# Mutating a minibinder against a gecko metalloproteinase inhibitor

A tyrosine flanked by two cysteines marked the site on metalloproteinase inhibitor 1-like isoform X1 from Sphaerodactylus townsendi. It lay on a strand that followed a largely hydrophobic helix.

Target sequence: MGSAEVYGFVAVRLLILTLLANSSAACYCDKRFHKELWKQACVSDFVVQGRFADAVIGQPRWNWARYIFETSEIFKKPESLEWSNSLYTQLQGYNCGYKHEQPFHNLEFVVTGYMAQDIPAINVCSFIKLRKRIPEKQIQDLRAKVDTECNRMPGFFDMLNHGTSIDSKNCAFSGTWQRWR

Starting minibinder, 68 residues: SLEAFLNSLLNIVDAVFDDTEPDYEFEEDYYYHFSDEQVEMIKSVVRGLRAAGFSRKQIKRLFRKGVQ

In silico complex, binder last:
Amino acid sequence: MGSAEVYGFVAVRLLILTLLANSSAACYCDKRFHKELWKQACVSDFVVQGRFADAVIGQPRWNWARYIFETSEIFKKPESLEWSNSLYTQLQGYNCGYKHEQPFHNLEFVVTGYMAQDIPAINVCSFIKLRKRIPEKQIQDLRAKVDTECNRMPGFFDMLNHGTSIDSKNCAFSGTWQRWR
Amino acid sequence: SLEAFLNSLLNIVDAVFDDTEPDYEFEEDYYYHFSDEQVEMIKSVVRGLRAAGFSRKQIKRLFRKGVQ
């Protein structure tokens, strides 16, 4: 009498086991701070506003895409970095690469990310949202707090004090996981 | 965590029943962003269960049991 449910359960169980064993691993994302942009900014290496204008594949890095990002505002960047109009992401999905699916045109985005050595990088776990969909209070808080209030976040030093942003810690790939520190 | 994994699967179940794409901007603090191949695999199983007469609620229950 329960044979249909038994077959349904077996199908679901086999799917789950396959997903866990699959070499094309899902990307695990920590988005706790996406609801409060200034807090996300505290745990990110950079926060910028602008528009995606183009994508250049495999140059100068063969496993990466480079988005031409026409920056209109820099809310946060590393102190010594001369900001360029490029945002990088890895091409392979199991490396948590960001695929921009909106048309390249006059849409403004607020984007957070991390520094992969000396280049600004983003992934599927980054805060990437249309500027028009962000409540203005969140932008006001970002401008007011990102330089002065980050050390007052609970656990801030535990999360970022060792030189890596939460954006860079968010990925698992290829059936292996990155150790998070 | 298994909770984040389960919630991410349930999001795809809802996407199939609502005839939409998965919404990775949902309320959860932690989630798994599945590859396109993985999403299609999950959708295929969900669609098969729906065709076999399972409701959205029944399918979600099967996933909850299957993750445990």

The binder's strand paired with the target strand around that tyrosine, Tyr28, while its three helices met the target helix. All structures were computed, and each verdict on binding was predicted from the modelled interface rather than measured.

## Leucine 9 to tyrosine, serine 35 to threonine, phenylalanine 63 to tryptophan, glutamine 68 to aspartate

In the binder's first helix, Leu9 grazed target Ile16 and Leu19; in its third, Phe63 rested against target Val12 and Leu15. Its loop residue Ser35 had no lasting contact, and its terminal Gln68 hydrogen-bonded through the backbone to target Arg13.

Predicted binding was greatly reduced, and the binder could not be placed reliably. Larger aromatics may have crowded the target helix, but no mutation was tested separately.

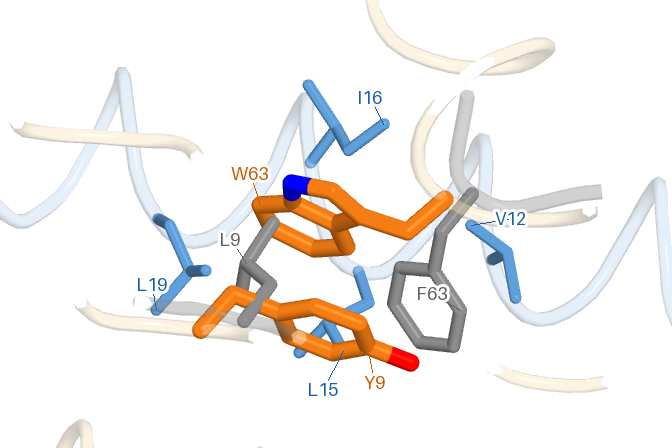
Phenylalanine 63 to tryptophan and leucine 9 to tyrosine, with old side chains gray, new ones orange, and target Val12, Leu15, Ile16 and Leu19 blue. In every panel, a dashed line is a polar contact in that particular model; the text counts only contacts that most of the models share.

## Glutamine 38 to serine

Gln38, in the binder's second helix, leaned on target Leu19. Serine improved predicted binding, and the variant became the running best.

Ser38 touched target Ala25 and hydrogen-bonded to its backbone, while binder Ser35 gained a backbone bond to the same residue. The shorter side chain probably let this corner settle closer, extending the strand pairing.

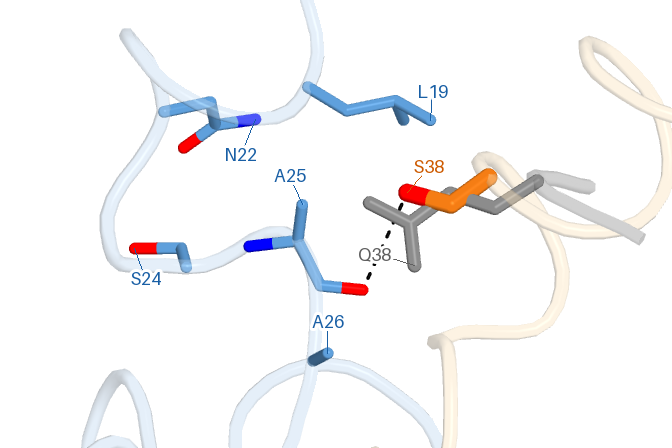
Glutamine 38 to serine, beside target Leu19, Asn22 and Ala25.

## Serine 1 to aspartate, glutamate 25 to aspartate, valine 45 to threonine, leucine 49 to glutamine

The binder's terminal Ser1 brushed target Tyr28, and its loop residue Glu25 just reached target Ile128 and Lys129. In its second helix, Val45 and Leu49 met target Leu15 and Gly8, respectively. Predicted binding improved, and all four mutations were carried forward.

Asp1 lay against Tyr28 and hydrogen-bonded to it, Asp25 formed a salt bridge with Lys129, Thr45 kept the Leu15 contact, and Gln49 bonded to the backbone of Gly8. Binder Met41 left Leu15. The new polar contacts plausibly helped, though their separate contributions remained unknown.

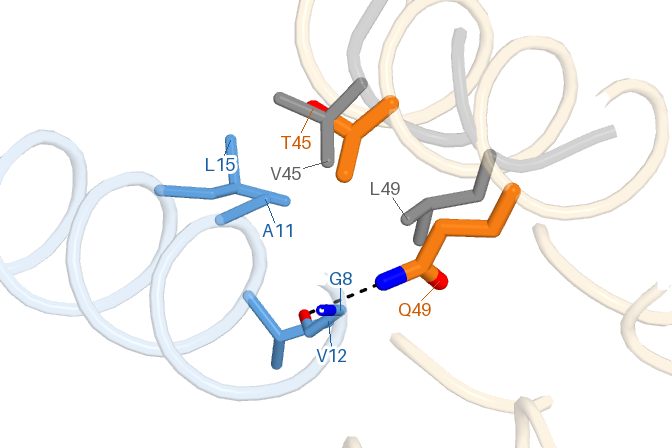
Valine 45 to threonine and leucine 49 to glutamine, along target Gly8, Ala11, Val12 and Leu15.

## Aspartate 25 to glutamate, tyrosine 32 to leucine, glutamine 49 to threonine, phenylalanine 63 to arginine

Tyr32, on the binder's strand, covered target Ala26, Tyr28 and Trp177. Binder Asp25 paired with target Lys129, Gln49 with target Gly8, and Phe63 with target Val12 and Leu15.

This combination sharply reduced predicted binding and left no dependable model of the complex. Losing aromatic packing or pushing arginine against a hydrophobic surface could each have contributed.

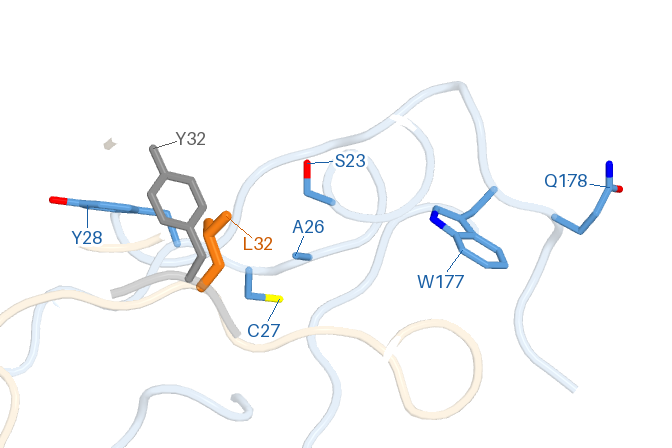
Tyrosine 32 to leucine, near target Ala26, Tyr28 and Trp177.

## Aspartate 1 to isoleucine

Binder Asp1 touched and hydrogen-bonded to target Tyr28. With isoleucine, predicted binding was reduced. Ile1 found no stable partner, suggesting that a hydrogen-bond acceptor held this chain end better than a hydrophobic group.

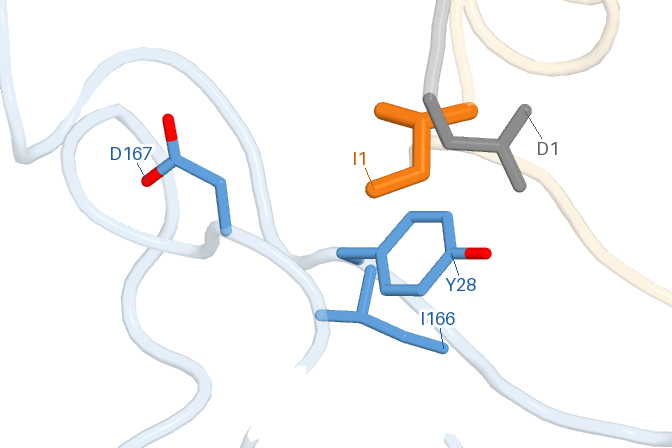
Aspartate 1 to isoleucine, near target Tyr28, Ile166 and Asp167.

## Phenylalanine 34 to histidine

Phe34 ended the binder's strand, against target Ala26. The mutation reduced predicted binding.

His34 still met Ala26, but binder Asp1 lost its bond to target Tyr28, and binder Tyr31 lost its packing against target Cys29 and Lys31. The smaller, more polar ring may have shifted the strand.

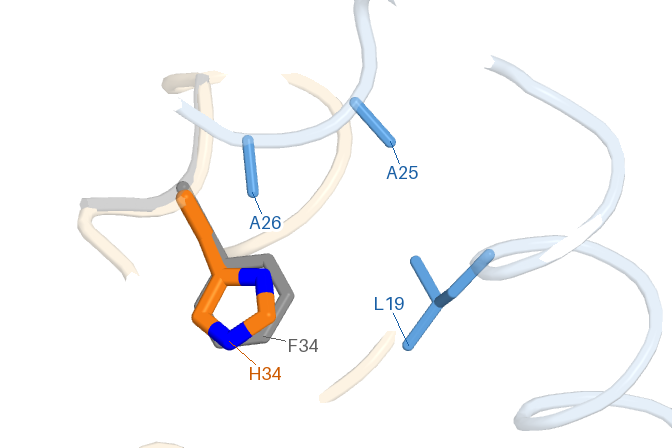
Phenylalanine 34 to histidine, beside target Leu19, Ala25 and Ala26.

## Serine 35 to valine, methionine 41 to glutamine, glutamine 49 to leucine, lysine 65 to serine

Binder Ser35 bonded to target Ala25 and touched target Tyr94. From the binder's helices, Met41, Gln49 and Lys65 contacted target Thr18, Gly8 and Phe9, respectively. Predicted binding was essentially unchanged, so the running best stood.

Val35 kept the backbone bond to Ala25, and Ser65 still met Phe9. Gln41 and Leu49 made only glancing contacts, while binder Leu62 gained packing against target Val12. Gains and losses may have cancelled.

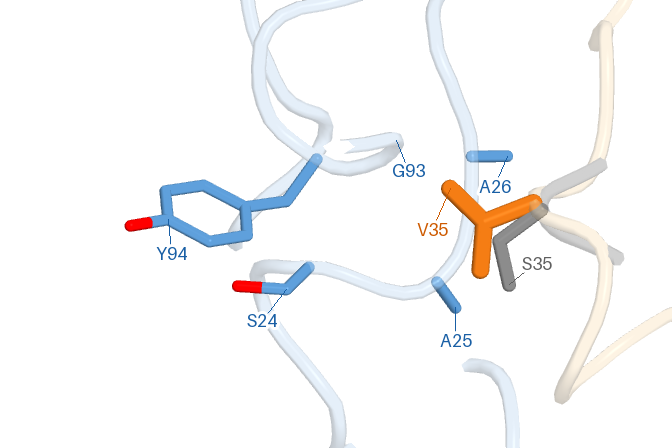
Serine 35 to valine, near target Ala25, Gly93 and Tyr94.

## Glutamine 68 to tryptophan

The binder's Gln68 only skimmed target Arg13 in the running best. Tryptophan left predicted binding about the same and was not kept.

Trp68 made no persistent contact, so its ring apparently had little to offer. Contacts in the distant loop before the binder's strand rearranged without net benefit.

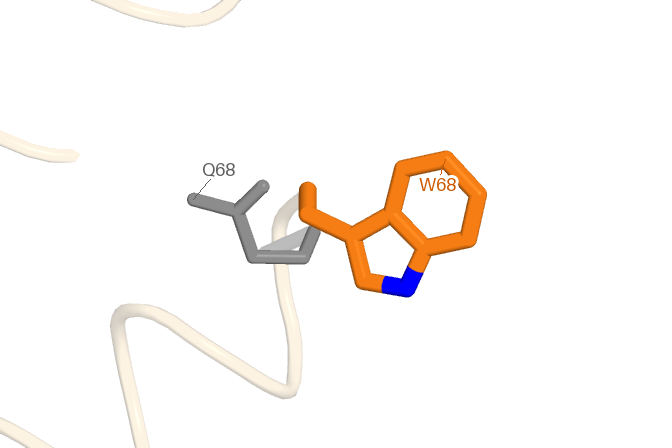
Glutamine 68 to tryptophan, with no target residue near enough to draw.

## Tyrosine 31 to glutamine

On the binder's strand, Tyr31 paired backbones with target Cys29, rested against it and target Lys31, and hydrogen-bonded to that lysine. Predicted binding was effectively unchanged, and tyrosine stayed.

Gln31 preserved everything except the packing against Cys29, suggesting that a neutral polar side chain could stand in for the ring.

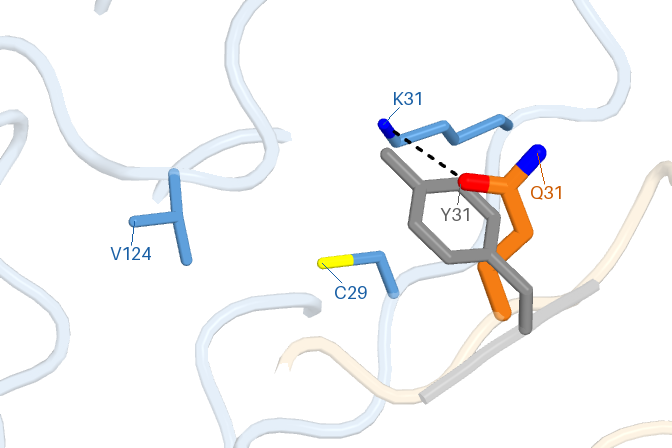
Tyrosine 31 to glutamine, beside target Cys29, Lys31 and Val124.

## Tyrosine 31 to lysine

The same binder tyrosine, lying over target Cys29 and Lys31, became lysine. Predicted binding was reduced.

Backbone pairing survived, and the new side chain touched target Lys31 without hydrogen-bonding to it. Bringing two positive charges together likely explained the difference from glutamine.

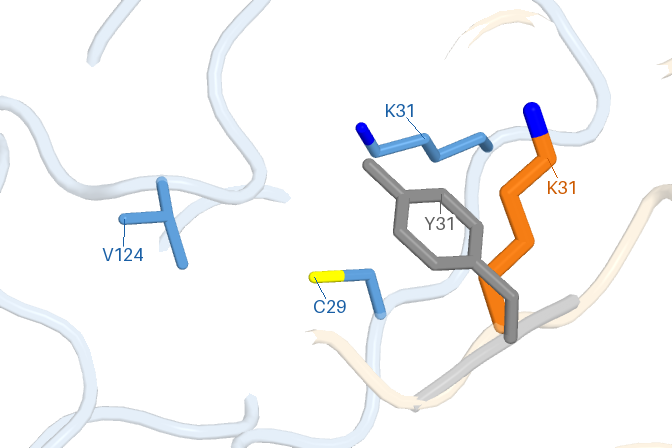
Tyrosine 31 to lysine, beside target Cys29, Lys31 and Val124.

## Aspartate 18 to asparagine, glutamate 27 to aspartate, serine 38 to glutamine, lysine 65 to leucine

Asp18, in the binder's first helix, had no regular target partner, and the backbone of its loop residue Glu27 bonded to target Lys35. Binder Ser38 and Lys65 met target Ala25 and Phe9, respectively. The variant showed reduced predicted binding.

Asn18 remained unengaged, Asp27 formed a salt bridge with Lys35, and Leu65 stayed on Phe9. Gln38 reached target Leu19, Asn22 and Ala25, but the Ala25 hydrogen bonds from position 38 and the binder's Ser35 backbone disappeared. That made the return to glutamine the likeliest cause, although it was not isolated here.

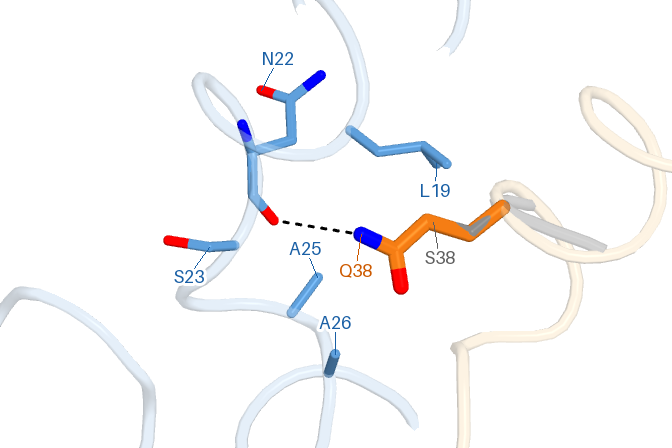
Serine 38 to glutamine, near target Leu19, Asn22 and Ala25.

## Tyrosine 32 to aspartate

Binder Tyr32 nestled among target Ala26, Tyr28 and Trp177. Aspartate severely reduced predicted binding, and no trustworthy arrangement emerged. A short, charged side chain presumably could neither fill this aromatic patch nor offset the cost of shedding water.

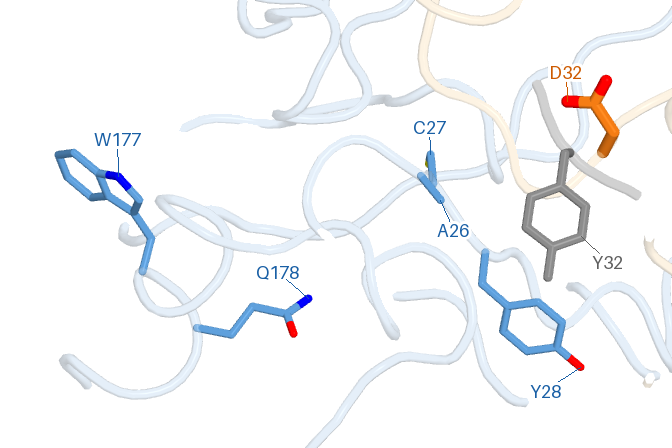
Tyrosine 32 to aspartate, near target Ala26, Tyr28 and Trp177.

## Glutamine 68 to leucine

Binder Gln68, at the fringe of target Arg13, became leucine. Predicted binding held roughly level, and the mutation was dropped.

Like tryptophan, leucine found no lasting partner, while distant contacts were both gained and lost. This terminal side chain seemed to matter little.

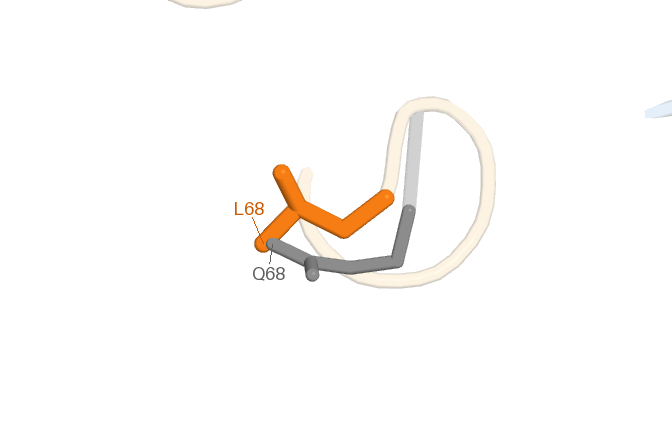
Glutamine 68 to leucine, with no target residue within drawing range.

## Glutamate 28 to alanine

Glu28, in the loop before the binder's strand, made only faint contact with target Lys31. Predicted binding improved, giving a new running best.

Ala28 was just as peripheral, but binder Phe26 gained a backbone hydrogen bond to Lys31, while binder Asp29 lost a salt bridge with target Lys35. Removing a charge may have relaxed this very acidic loop; the contacts alone did not explain the gain.

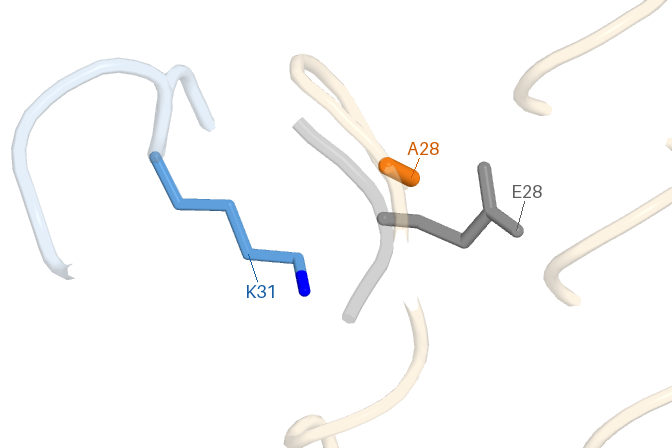
Glutamate 28 to alanine, beside target Lys31.

## Tyrosine 32 to proline

Binder Tyr32 now lay against target Ala26, Tyr28 and Trp180. Predicted binding was greatly reduced by proline.

Pro32 scarcely reached target Ala26 and Cys27, and binder Asp1 lost its hold on Tyr28. As with leucine and aspartate, the aromatic ring was gone. Proline also restricts the backbone and may have distorted the strand.

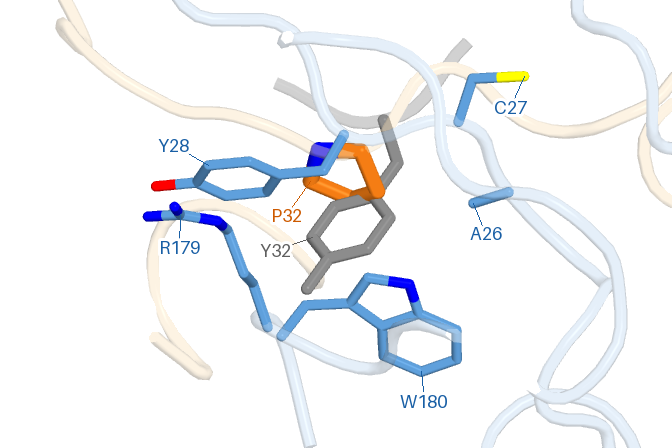
Tyrosine 32 to proline, near target Ala26, Cys27, Tyr28 and Trp180.

## Threonine 45 to phenylalanine

Thr45, in the binder's second helix, abutted target Leu15. Phenylalanine reduced predicted binding.

The ring spread across target Ala11, Val12 and Leu15, but binder Ile42, Gln49 and Phe54 lost interactions with target Leu15, Gly8 and Glu5, respectively. Its bulk probably wedged the helices apart.

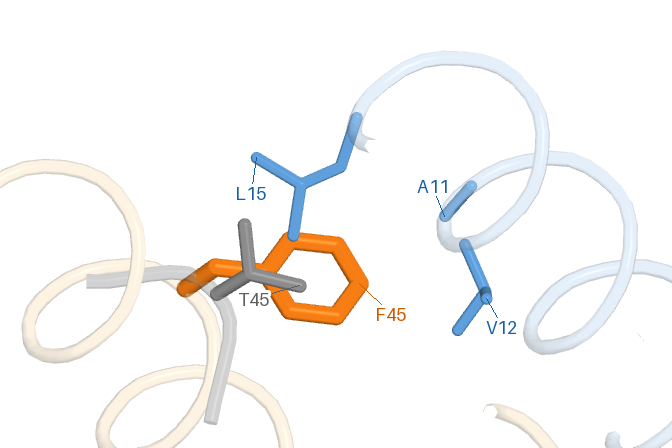
Threonine 45 to phenylalanine, against target Ala11, Val12 and Leu15.

## Serine 38 to tryptophan

Binder Ser38 sat against target Ala25 and bonded to its backbone. In this variant, predicted binding was reduced.

Trp38 touched target Thr18, Leu19, Asn22 and Ala25, but binder positions 35 and 38 each lost a hydrogen bond to Ala25. As with glutamine, broader contact apparently did not replace serine's close polar fit.

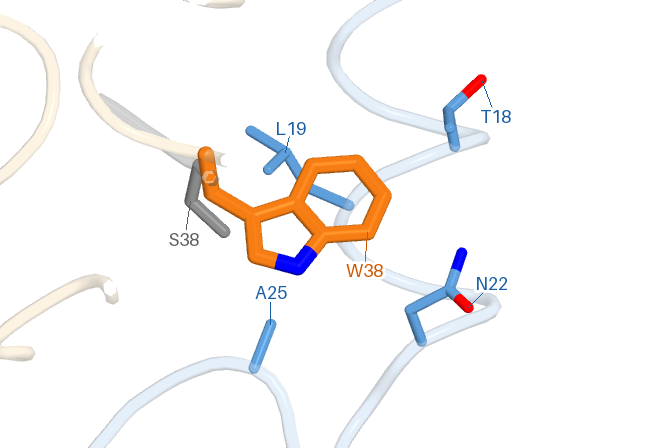
Serine 38 to tryptophan, among target Thr18, Leu19, Asn22 and Ala25.

## The overall best design

The variant that introduced Ala28 finished best, with predicted binding greatly improved over the start and a confidently modelled interface. It also carried Asp1, Asp25, Ser38, Thr45 and Gln49.

Final sequence: DLEAFLNSLLNIVDAVFDDTEPDYDFEADYYYHFSDESVEMIKSTVRGQRAAGFSRKQIKRLFRKGVQ

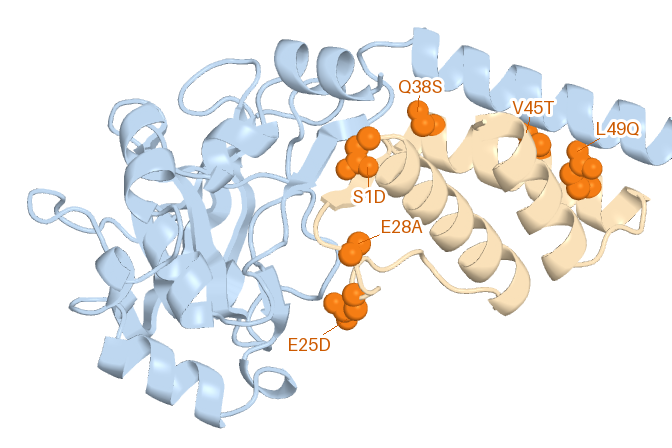
The final complex, with the target pale blue, the binder pale orange and side chains differing from the start as orange spheres.

## What the predictions favored

The predictions favored a binder strand paired with target Cys27 and Cys29, presenting Tyr32 to the aromatic patch around target Tyr28 and Phe34 to target Ala26. Binder position 31 accepted neutral tyrosine or glutamine. Around the strand, the preferred binder residues were a small hydrogen-bonding serine at 38, aspartate at 1 and alanine at 28.

Along the target helix, binder Phe5, Ile42, Leu62, Phe63 and Val67 supplied hydrophobic packing, though none was tested alone. Compact Thr45, polar Gln49 and the loop's salt-bridging Asp25 were gained only as part of a group, and hydrophobic replacements at 68 added nothing.

On the binder, the predictions argued against removing the ring at 32, a positive charge at 31, histidine at 34, isoleucine at 1, and bulky side chains at 38 or 45, even when they touched more of the target.